# Designing a helical minibinder against the strand-and-loop face of a glyoxalase-family protein

The target is a glyoxalase/fosfomycin resistance/dioxygenase domain-containing protein from Actinomycetes, and the sequence used may be one domain of it. The binder covers a face built from strand residues V121 to T125 and P136 to M140, flanked by helix residues P105, A108 and R112 and by V156, V158 and D161. It is a mixed surface: greasy patches at V121, P136 and V158 sit among the charges of R112, D123, D134, R138 and D161.

Target sequence: MKLSSHIAIGVSDLERSLAFYRDALGMTVIRDATNEPPADSLYGPEVGSTRRREVMLRFGGNDGEGYGDRLFLAISQSEELAGNSPLHLGQIGIHHIGFWVDDIPALATRLRSAGYEPISVKDTTGVGYGESADQPMRAMFVKDPDGTILQFDERVGVAADGCC

The binder is a 90-residue minibinder. Its helix 3 supplied most of the starting contacts, with D38 just before it and F65, D66 and R69 beyond it.

Starting design: MSVEDLSEEEREELRERLEDLIEDIIEEAAEDPEVAKDEIEVSELRTKFIIRFIKIAKEYGLDDFDGYREKYQSRAFEKLREVVEEKKAQ

Predicted structure:
């Protein structure tokens, strides 16, 4: 087992979701295509099959970053979309997705200028991440347009409190 | 090393410095009108407490201080929340 290759989420309105993930968060689209249900039921009844437009996104831009084993996010709008609400922490299932970021205050400013208000911010240390107690940590929670919870995590530098 | 390994004099000094740290953070919050308007401003103060706590702990050679930090952090963050709520009510 190496790394997670992707996480996939269903969305109710793909263009609205792209305004959030591509335009506000700054993710790069690496694929945009309509997936047809396989003729031979490749997925079977347990996985399900539907015609959907799927957009694959990744951080890191397209400025010469390698293709490596980096995680990508797949968002899709199915023709047979059910009207379920995304999960929250009290429910069984996947209820949030986490991303490492360099600067939560800057990200919050960018999201607000695009009309997206953060839910909350949490401050702790690396112990909550299985890391060092010496590492301050900040997390910011945001909902995407369908209410899917995203968590952005920053390892905060300890030198910031020094004098000029 | 843990807080229990410090001399009695060192533990008293540490306690006083950490009490002063809490007061310093609360005074900054009381003087900052933005804490009532912007959760990021409150987060900056919470982070500042954590950074300064770690620096103080390292000055005493501590490397087993997470439970001690949580104790003081809980007090600091609750007092900070109270200041923010009071400012929002005004």
């Amino acid at each position: 087992m190496k790394l997670s290759s992707h996480i996939a989420i269903g969305v109710s309105d793909l263009e609205r979701s792209l305004a959030f993930y591509r335009d506000a968060l700054g993710m790069t689209v690496i694929r945009d295509a309509t997936n047809e249900p396989p003729a031979d039921s490749l997925y079977g009844p347990e996985v399900g099959s539907t015609r959907r437009r799927e957009v694959m996104l990744r951080f890191g831009g397209n400025d010469g970053e390698g293709y490596g084993d980096r995680l990508f996010l797949a968002i899709s709008q199915s023709e047979e979309l059910a009207g379920n609400s995304p999960l929250h922490l009290g429910q069984i299932g996947i209820h949030h997705i986490g991303f490492w970021v360099d600067d939560i205050p800057a990200l919050a400013t960018r999201l607000r200028s695009a009309g997206y208000e953060p839910i909350s911010v949490k401050d702790t240390t690396g112990v909550g991440y299985g890391e060092s107690a010496d590492q301050p940590m900040r997390a910011m929670f945001v909902k995407d347009p369908d209410g899917t919870i995203l968590q952005f995590d920053e390892r905060v530098g300890v030198a910031a409190d020094g004098c000029c | 090393m843990s807080v229990e390994d410090l001399s009695e004099e060192e533990r008293e000094e540490l306690r006083e410095r950490l009490e002063d740290l809490i007061e310093d953070i609360i005074e900054e919050a009381a003087e900052d009108p933005e804490v009532a308007k912007d959760e990021i401003e409150v987060s900056e103060l919470r982070t500042k407490f954590i950074i300064r706590f770690i620096k103080i702990a390292k000055e005493y050679g501590l490397d087993d201080f997470d439970g001690y930090r949580e104790k003081y952090q809980s007090r600091a963050f609750e007092k900070l929340r109270e200041v923010v709520e009071e400012k929002k009510a005004q």

All structures and outcomes here come from computation; no effect described has been tested at the bench. Each step altered the parent, meaning the best design so far.

## Step 1: D38E/I51Q

D38, in a loop of the binder, formed a salt bridge with target R112. I51, on helix 3, packed against P136 and V158. The first mutation kept the negative charge on a longer side chain; the second replaced a greasy side chain with a polar one.

The double mutant was predicted to bind far worse, and the parent was kept. The model gave no reliable placement for either new residue. A likely contributor is the polar Q51 facing P136 and V158, though the two changes were not separated.

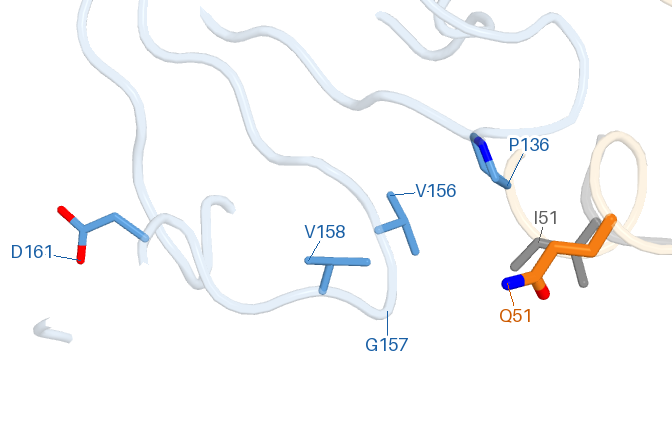
I51Q near target residues P136, V158 and D161, with the old side chain in gray, the new one in orange and the target in blue. Dashes in these pictures mark polar contacts in a single prediction; some don't hold up in repeat predictions, and the text doesn't count them.

## Step 2: V35A/T47I

V35, on helix 2, had no steady contact with the target. T47, on helix 3, hydrogen-bonded to D123 and R138 and packed on V156.

Here the model showed a predicted gain, and the double mutant became the parent. I47 gave up the hydrogen bonds but packed on D123, P136 and V156, while binder D66 gained a hydrogen bond to T125. The greasier side chain probably suits P136 and V156, but V35A could have contributed too.

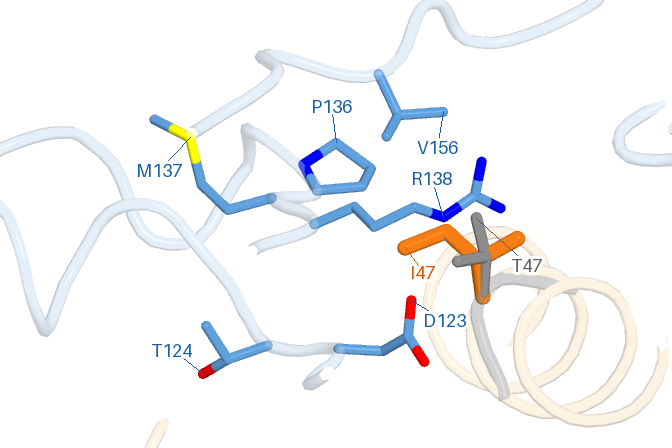
T47I beside target residues D123, P136, R138 and V156.

## Step 3: S43G/I47F

S43 packed on V121 and hydrogen-bonded to D123 and R138. I47 held the packing just described. The mutations removed one side chain and enlarged its neighbor one turn along helix 3.

Predicted binding was far weaker, so the parent stood. Neither new residue had a dependable modelled position. Glycine has no side chain with which to replace serine's contacts, and phenylalanine may be too bulky here; the pair cannot say which mattered more.

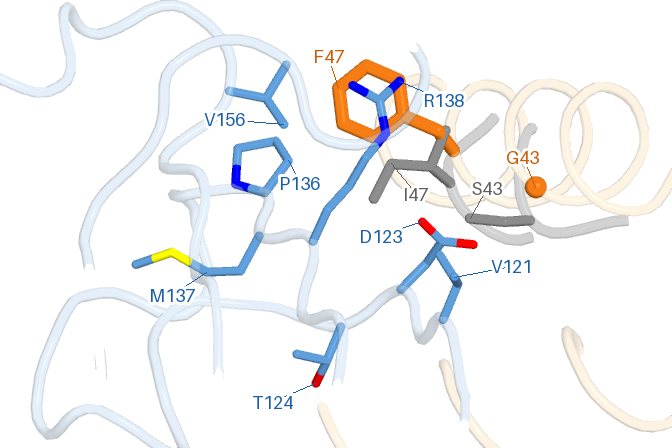
S43G and I47F near target residues V121, D123, R138 and V156.

## Step 4: S43N/K55M

S43 again brought its contacts with V121, D123 and R138. K55, farther along helix 3, hydrogen-bonded to the backbone of D161.

The result was a large predicted loss, and the parent was unchanged. The model could not place N43 or M55 with confidence. Methionine cannot replace lysine's hydrogen bond, and asparagine, though polar, is larger than serine; either could have hurt.

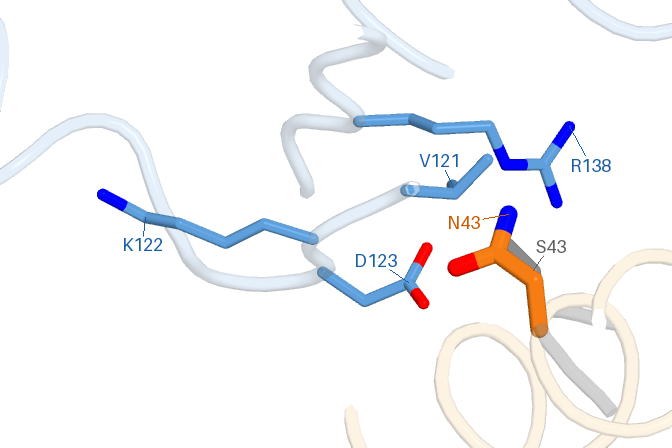
S43N, modelled onto the parent's pose, near target residues V121, D123 and R138.

## Step 5: E44L/G67N

E44, on helix 3, formed a salt bridge with R138. G67, on helix 4, had no steady contact with the target.

This pair was predicted to bind better and became the parent. That is surprising from the contacts alone: L44 only grazed P105 and R138, and N67 still touched nothing steadily. Elsewhere, D66 packed on T125 and R69 hydrogen-bonded to T124, while I51 lost its packing on P136 and D38 came near the like-charged E117. The contacts on helix 4 may account for the gain, but the cause is unresolved.

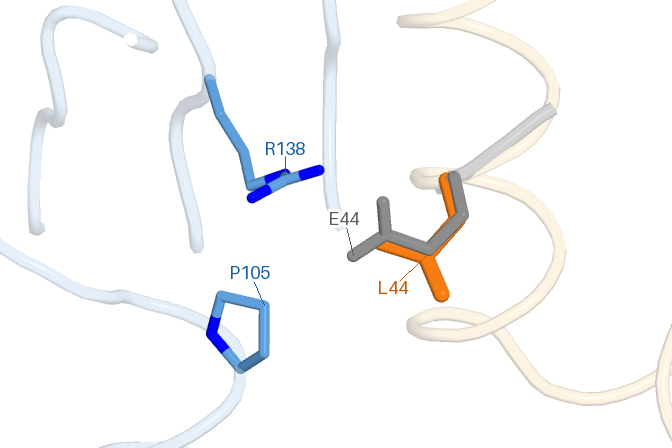
E44L beside target residues P105 and R138.

## Step 6: E39V/L44K

E39, at the start of helix 3, hydrogen-bonded to the backbone of V121. L44 had only its slight contacts with P105 and R138.

Predicted binding was stronger, and these mutations were carried forward. V39 packed on V121, and K44 packed on P105. Valine against valine is a natural greasy match, which may explain part of the gain; the share owed to K44 is unknown.

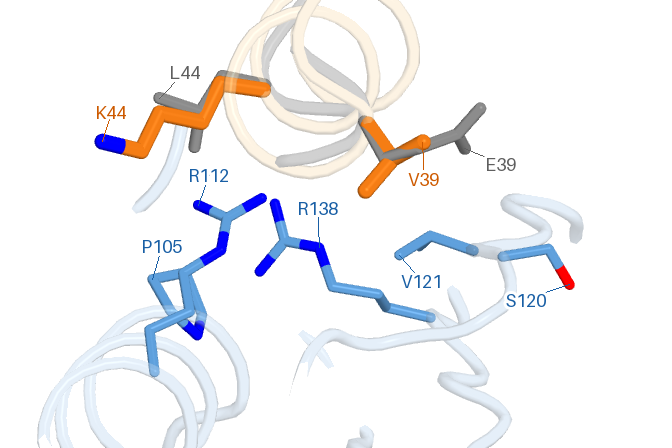
E39V and L44K near target residues P105, V121 and R138.

## Step 7: F65W/R69E

F65, in the loop before helix 4, packed on A133. R69, on helix 4, hydrogen-bonded to T124 and packed on T125.

The model predicted far weaker binding, and the parent remained. W65 still packed on A133, but E69 made only slight contact with T125, and D66 lost both its hydrogen bond to T125 and its packing there. I51 regained P136, and D38 moved out of E117's range, yet neither offset the loss. Reversing the charge at 69 probably contributed to the weakened hold on the threonines.

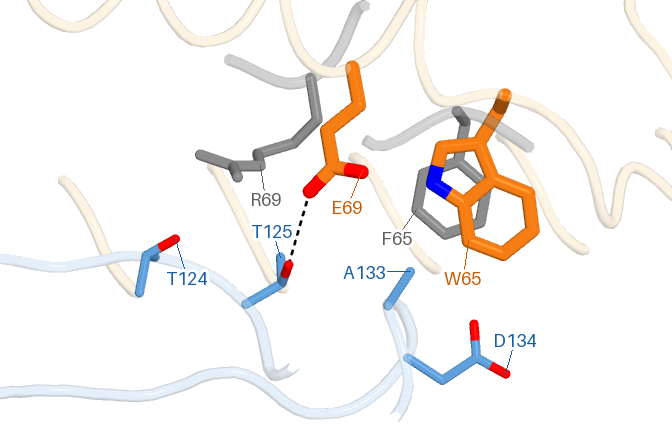
F65W and R69E near target residues T124, T125 and A133.

## Step 8: S43A/I51K

S43 packed on V121 and hydrogen-bonded to D123 and R138; I51 now packed on V158 and D161.

Together the mutations brought a large predicted loss, and they were dropped. Neither A43 nor K51 had a trustworthy modelled position. Alanine cannot make serine's side-chain hydrogen bonds, and lysine puts a charge where a greasy residue had met V158. Both are plausible costs.

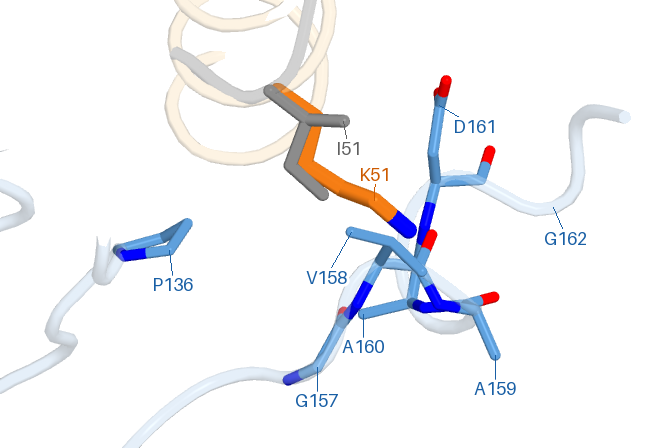
I51K, modelled onto the parent's pose, near target residues P136, V158 and D161.

## Step 9: R52K/R69L

R52, on helix 3, formed a salt bridge with D161. R69 held T124 and T125 from helix 4. One mutation preserved positive charge; the other removed it.

The double mutant was predicted to bind far worse, leaving the parent in place. No confident contacts emerged for K52 or L69. Leucine's inability to hydrogen-bond to T124 is a likely factor, but R52K may also have done harm.

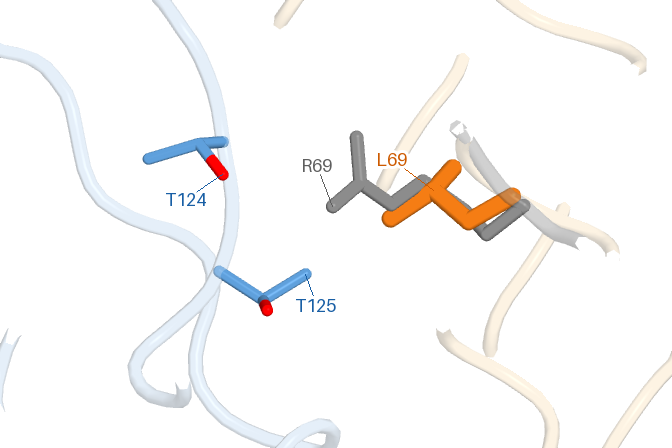
R69L, modelled onto the parent's pose, beside target residues T124 and T125.

## Step 10: K58E/R69Q

K58, on helix 3, formed a salt bridge with D134. R69 supplied the same threonine contacts as before.

Predicted binding fell sharply, and the parent was retained. The new side chains could not be positioned reliably. E58 would bring a negative charge toward the negative D134, which probably hurt; the effect of the uncharged Q69 cannot be separated from it.

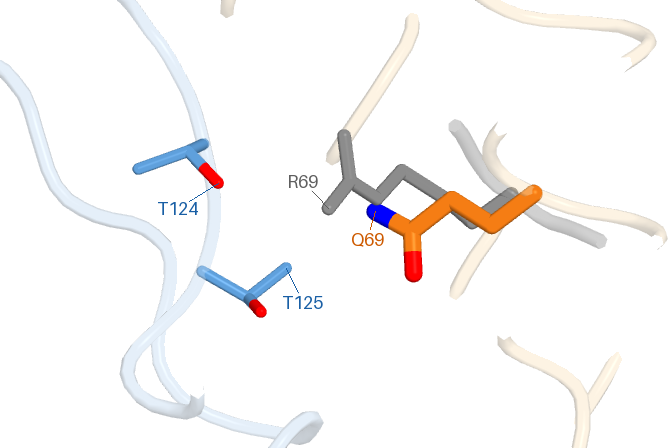
R69Q, modelled onto the parent's pose, beside target residues T124 and T125.

## Step 11: I51T/R69Y

I51 packed on V158 and D161, and R69 bonded to T124 and packed on T125.

Again the model returned a large predicted loss, so the parent carried on. T51 made only slight contact with P136. Y69 kept its packing on T125 but not the hydrogen bond to T124, and D66 lost its contacts with T125 and A133. The smaller, more polar T51 likely fills the greasy site less well, though Y69 changed at the same time.

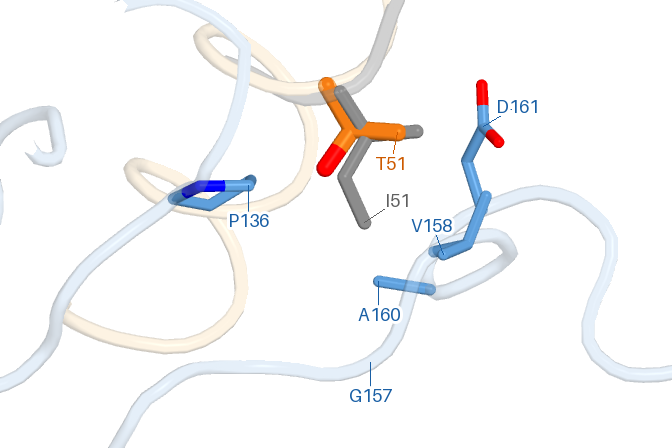
I51T near target residues P136, V158 and D161.

## Step 12: R46E/D66V

R46, on helix 3, formed a salt bridge with D123, packed on it and hydrogen-bonded to the backbone of V121. D66, on helix 4, hydrogen-bonded to T125 and packed on T125, V127 and A133.

This pair was predicted to bind far worse and was not adopted. Neither replacement settled into a confident pose. E46 would set like charges against each other at D123, a probable source of trouble, while V66 cannot hydrogen-bond to T125 through its side chain.

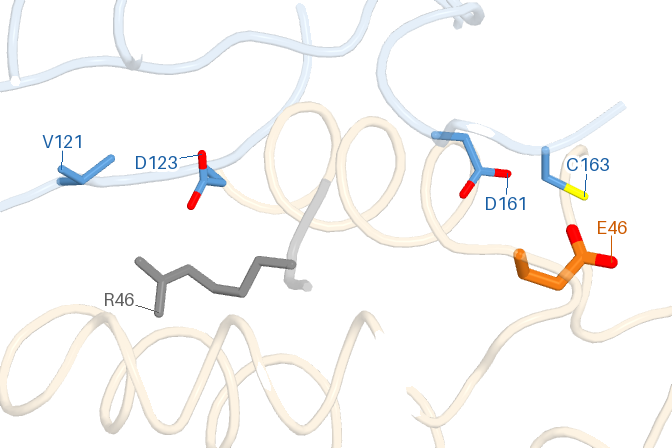
R46E, modelled onto the parent's pose, near target residues V121, D123 and D161.

## Step 13: D38L/R46W

D38 paired with R112 while lying close to the like-charged E117. R46 made its contacts with V121 and D123.

A large predicted loss followed, and the parent was unaltered. The modelled positions of L38 and W46 were unreliable. Both mutations removed a charge that had an opposite partner on the target, which probably outweighed any relief near E117.

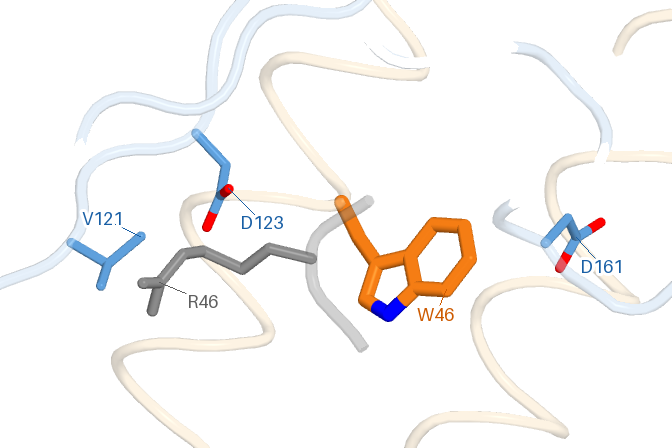
R46W, modelled onto the parent's pose, near target residues V121, D123 and D161.

## Step 14: R46Q/I47T

R46 held D123 and the backbone of V121. I47 packed on D123, R138 and V156; the mutation to threonine restored the starting residue.

Predicted binding was far weaker, and the parent stayed. Q46 still packed on D123 but lost the salt bridge and the bond to V121. T47 recovered hydrogen bonds to D123 and R138 and packed on V156. Losing the charge at 46 is a likely cause, with the less greasy T47 a possible second.

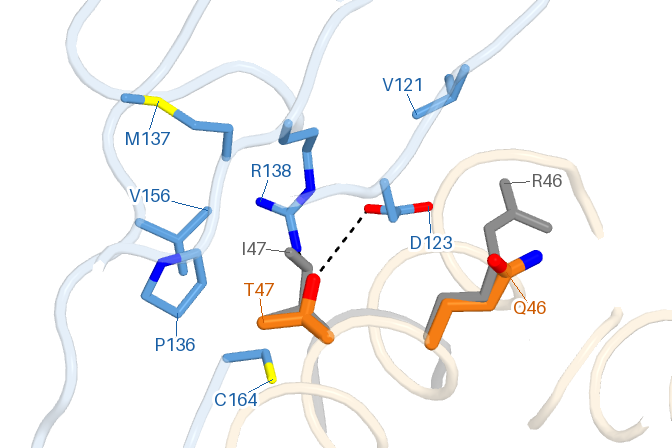
R46Q and I47T near target residues V121, D123, R138 and V156.

## Step 15: D66P/R69M

D66 touched T125, V127 and A133, and R69 reached T124 and T125, both from helix 4.

The model predicted much worse binding, and the parent was kept. Neither P66 nor M69 was placed with confidence. Both new side chains lack the hydrogen-bonding groups of the old ones, a reasonable explanation for at least part of the loss.

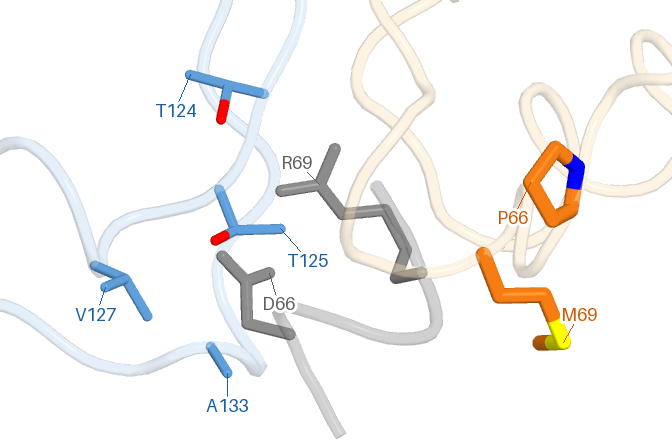
D66P and R69M, modelled onto the parent's pose, near target residues T124, T125, V127 and A133.

## Step 16: V39A/R69K

V39 packed on V121. R69 bonded to T124 and packed on T125. Here the mutations trimmed a greasy side chain and exchanged one positive residue for another.

This version was predicted to bind far worse, and the parent was not replaced. The model found no secure contacts for A39 or K69. Alanine offers less surface to V121, while K69 suggests that positive charge alone may not be enough at that position.

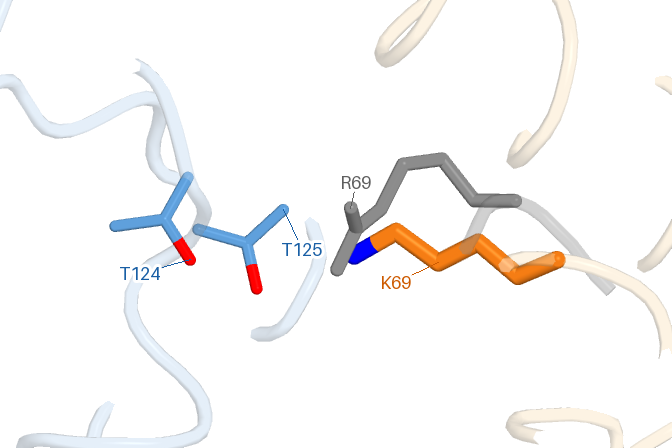
R69K beside target residues T124 and T125.

## The resulting design

The best design was the parent established at step 6, carrying V35A, E39V, E44K, T47I and G67N relative to the start. Its predicted binding was far stronger than the starting design's.

Final design: MSVEDLSEEEREELRERLEDLIEDIIEEAAEDPEAAKDVIEVSKLRIKFIIRFIKIAKEYGLDDFDNYREKYQSRAFEKLREVVEEKKAQ

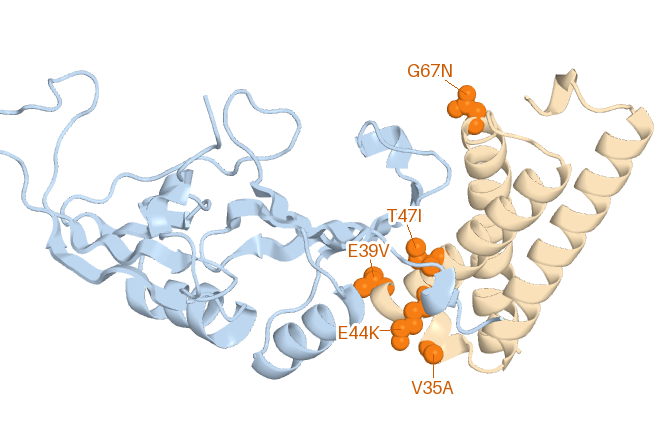
The whole final complex, with the target in pale blue, the binder in pale orange and the side chains that differ from the start as orange spheres.

## What this target wants from a binder

The predictions favor a helix that combines greasy packing with well-placed charges. Along helix 3, V39 faces V121, I47 packs near V156, and I51 meets V158. Polar or charged replacements at 51 all accompanied large losses, as did phenylalanine and threonine at 47, though always beside a second mutation. I40, I50 and I54 add greasy contacts but were never varied.

Charge should answer charge: D38 with R112, R46 with D123, R52 with D161 and K58 with D134. Replacements there never helped, including the charge-preserving D38E and R52K, but their partner mutations leave the blame shared. Position 44 is a caution against counting salt bridges: the one to R138 was lost on the way to a better prediction.

S43 appears to need a small side chain that can hydrogen-bond to D123 and R138; glycine, asparagine and alanine all came with losses. On helix 4, the predictions favor keeping D66 by T125 and R69 by T124 and T125. Every substitution tried at 69 failed in company, whether acidic, greasy, aromatic, polar or lysine. A binder for this face should therefore avoid polar residues against V158, negative charge facing D123 or D134, and casual changes to the contacts around T124 and T125. Single mutations would be the clearest way to test these lessons.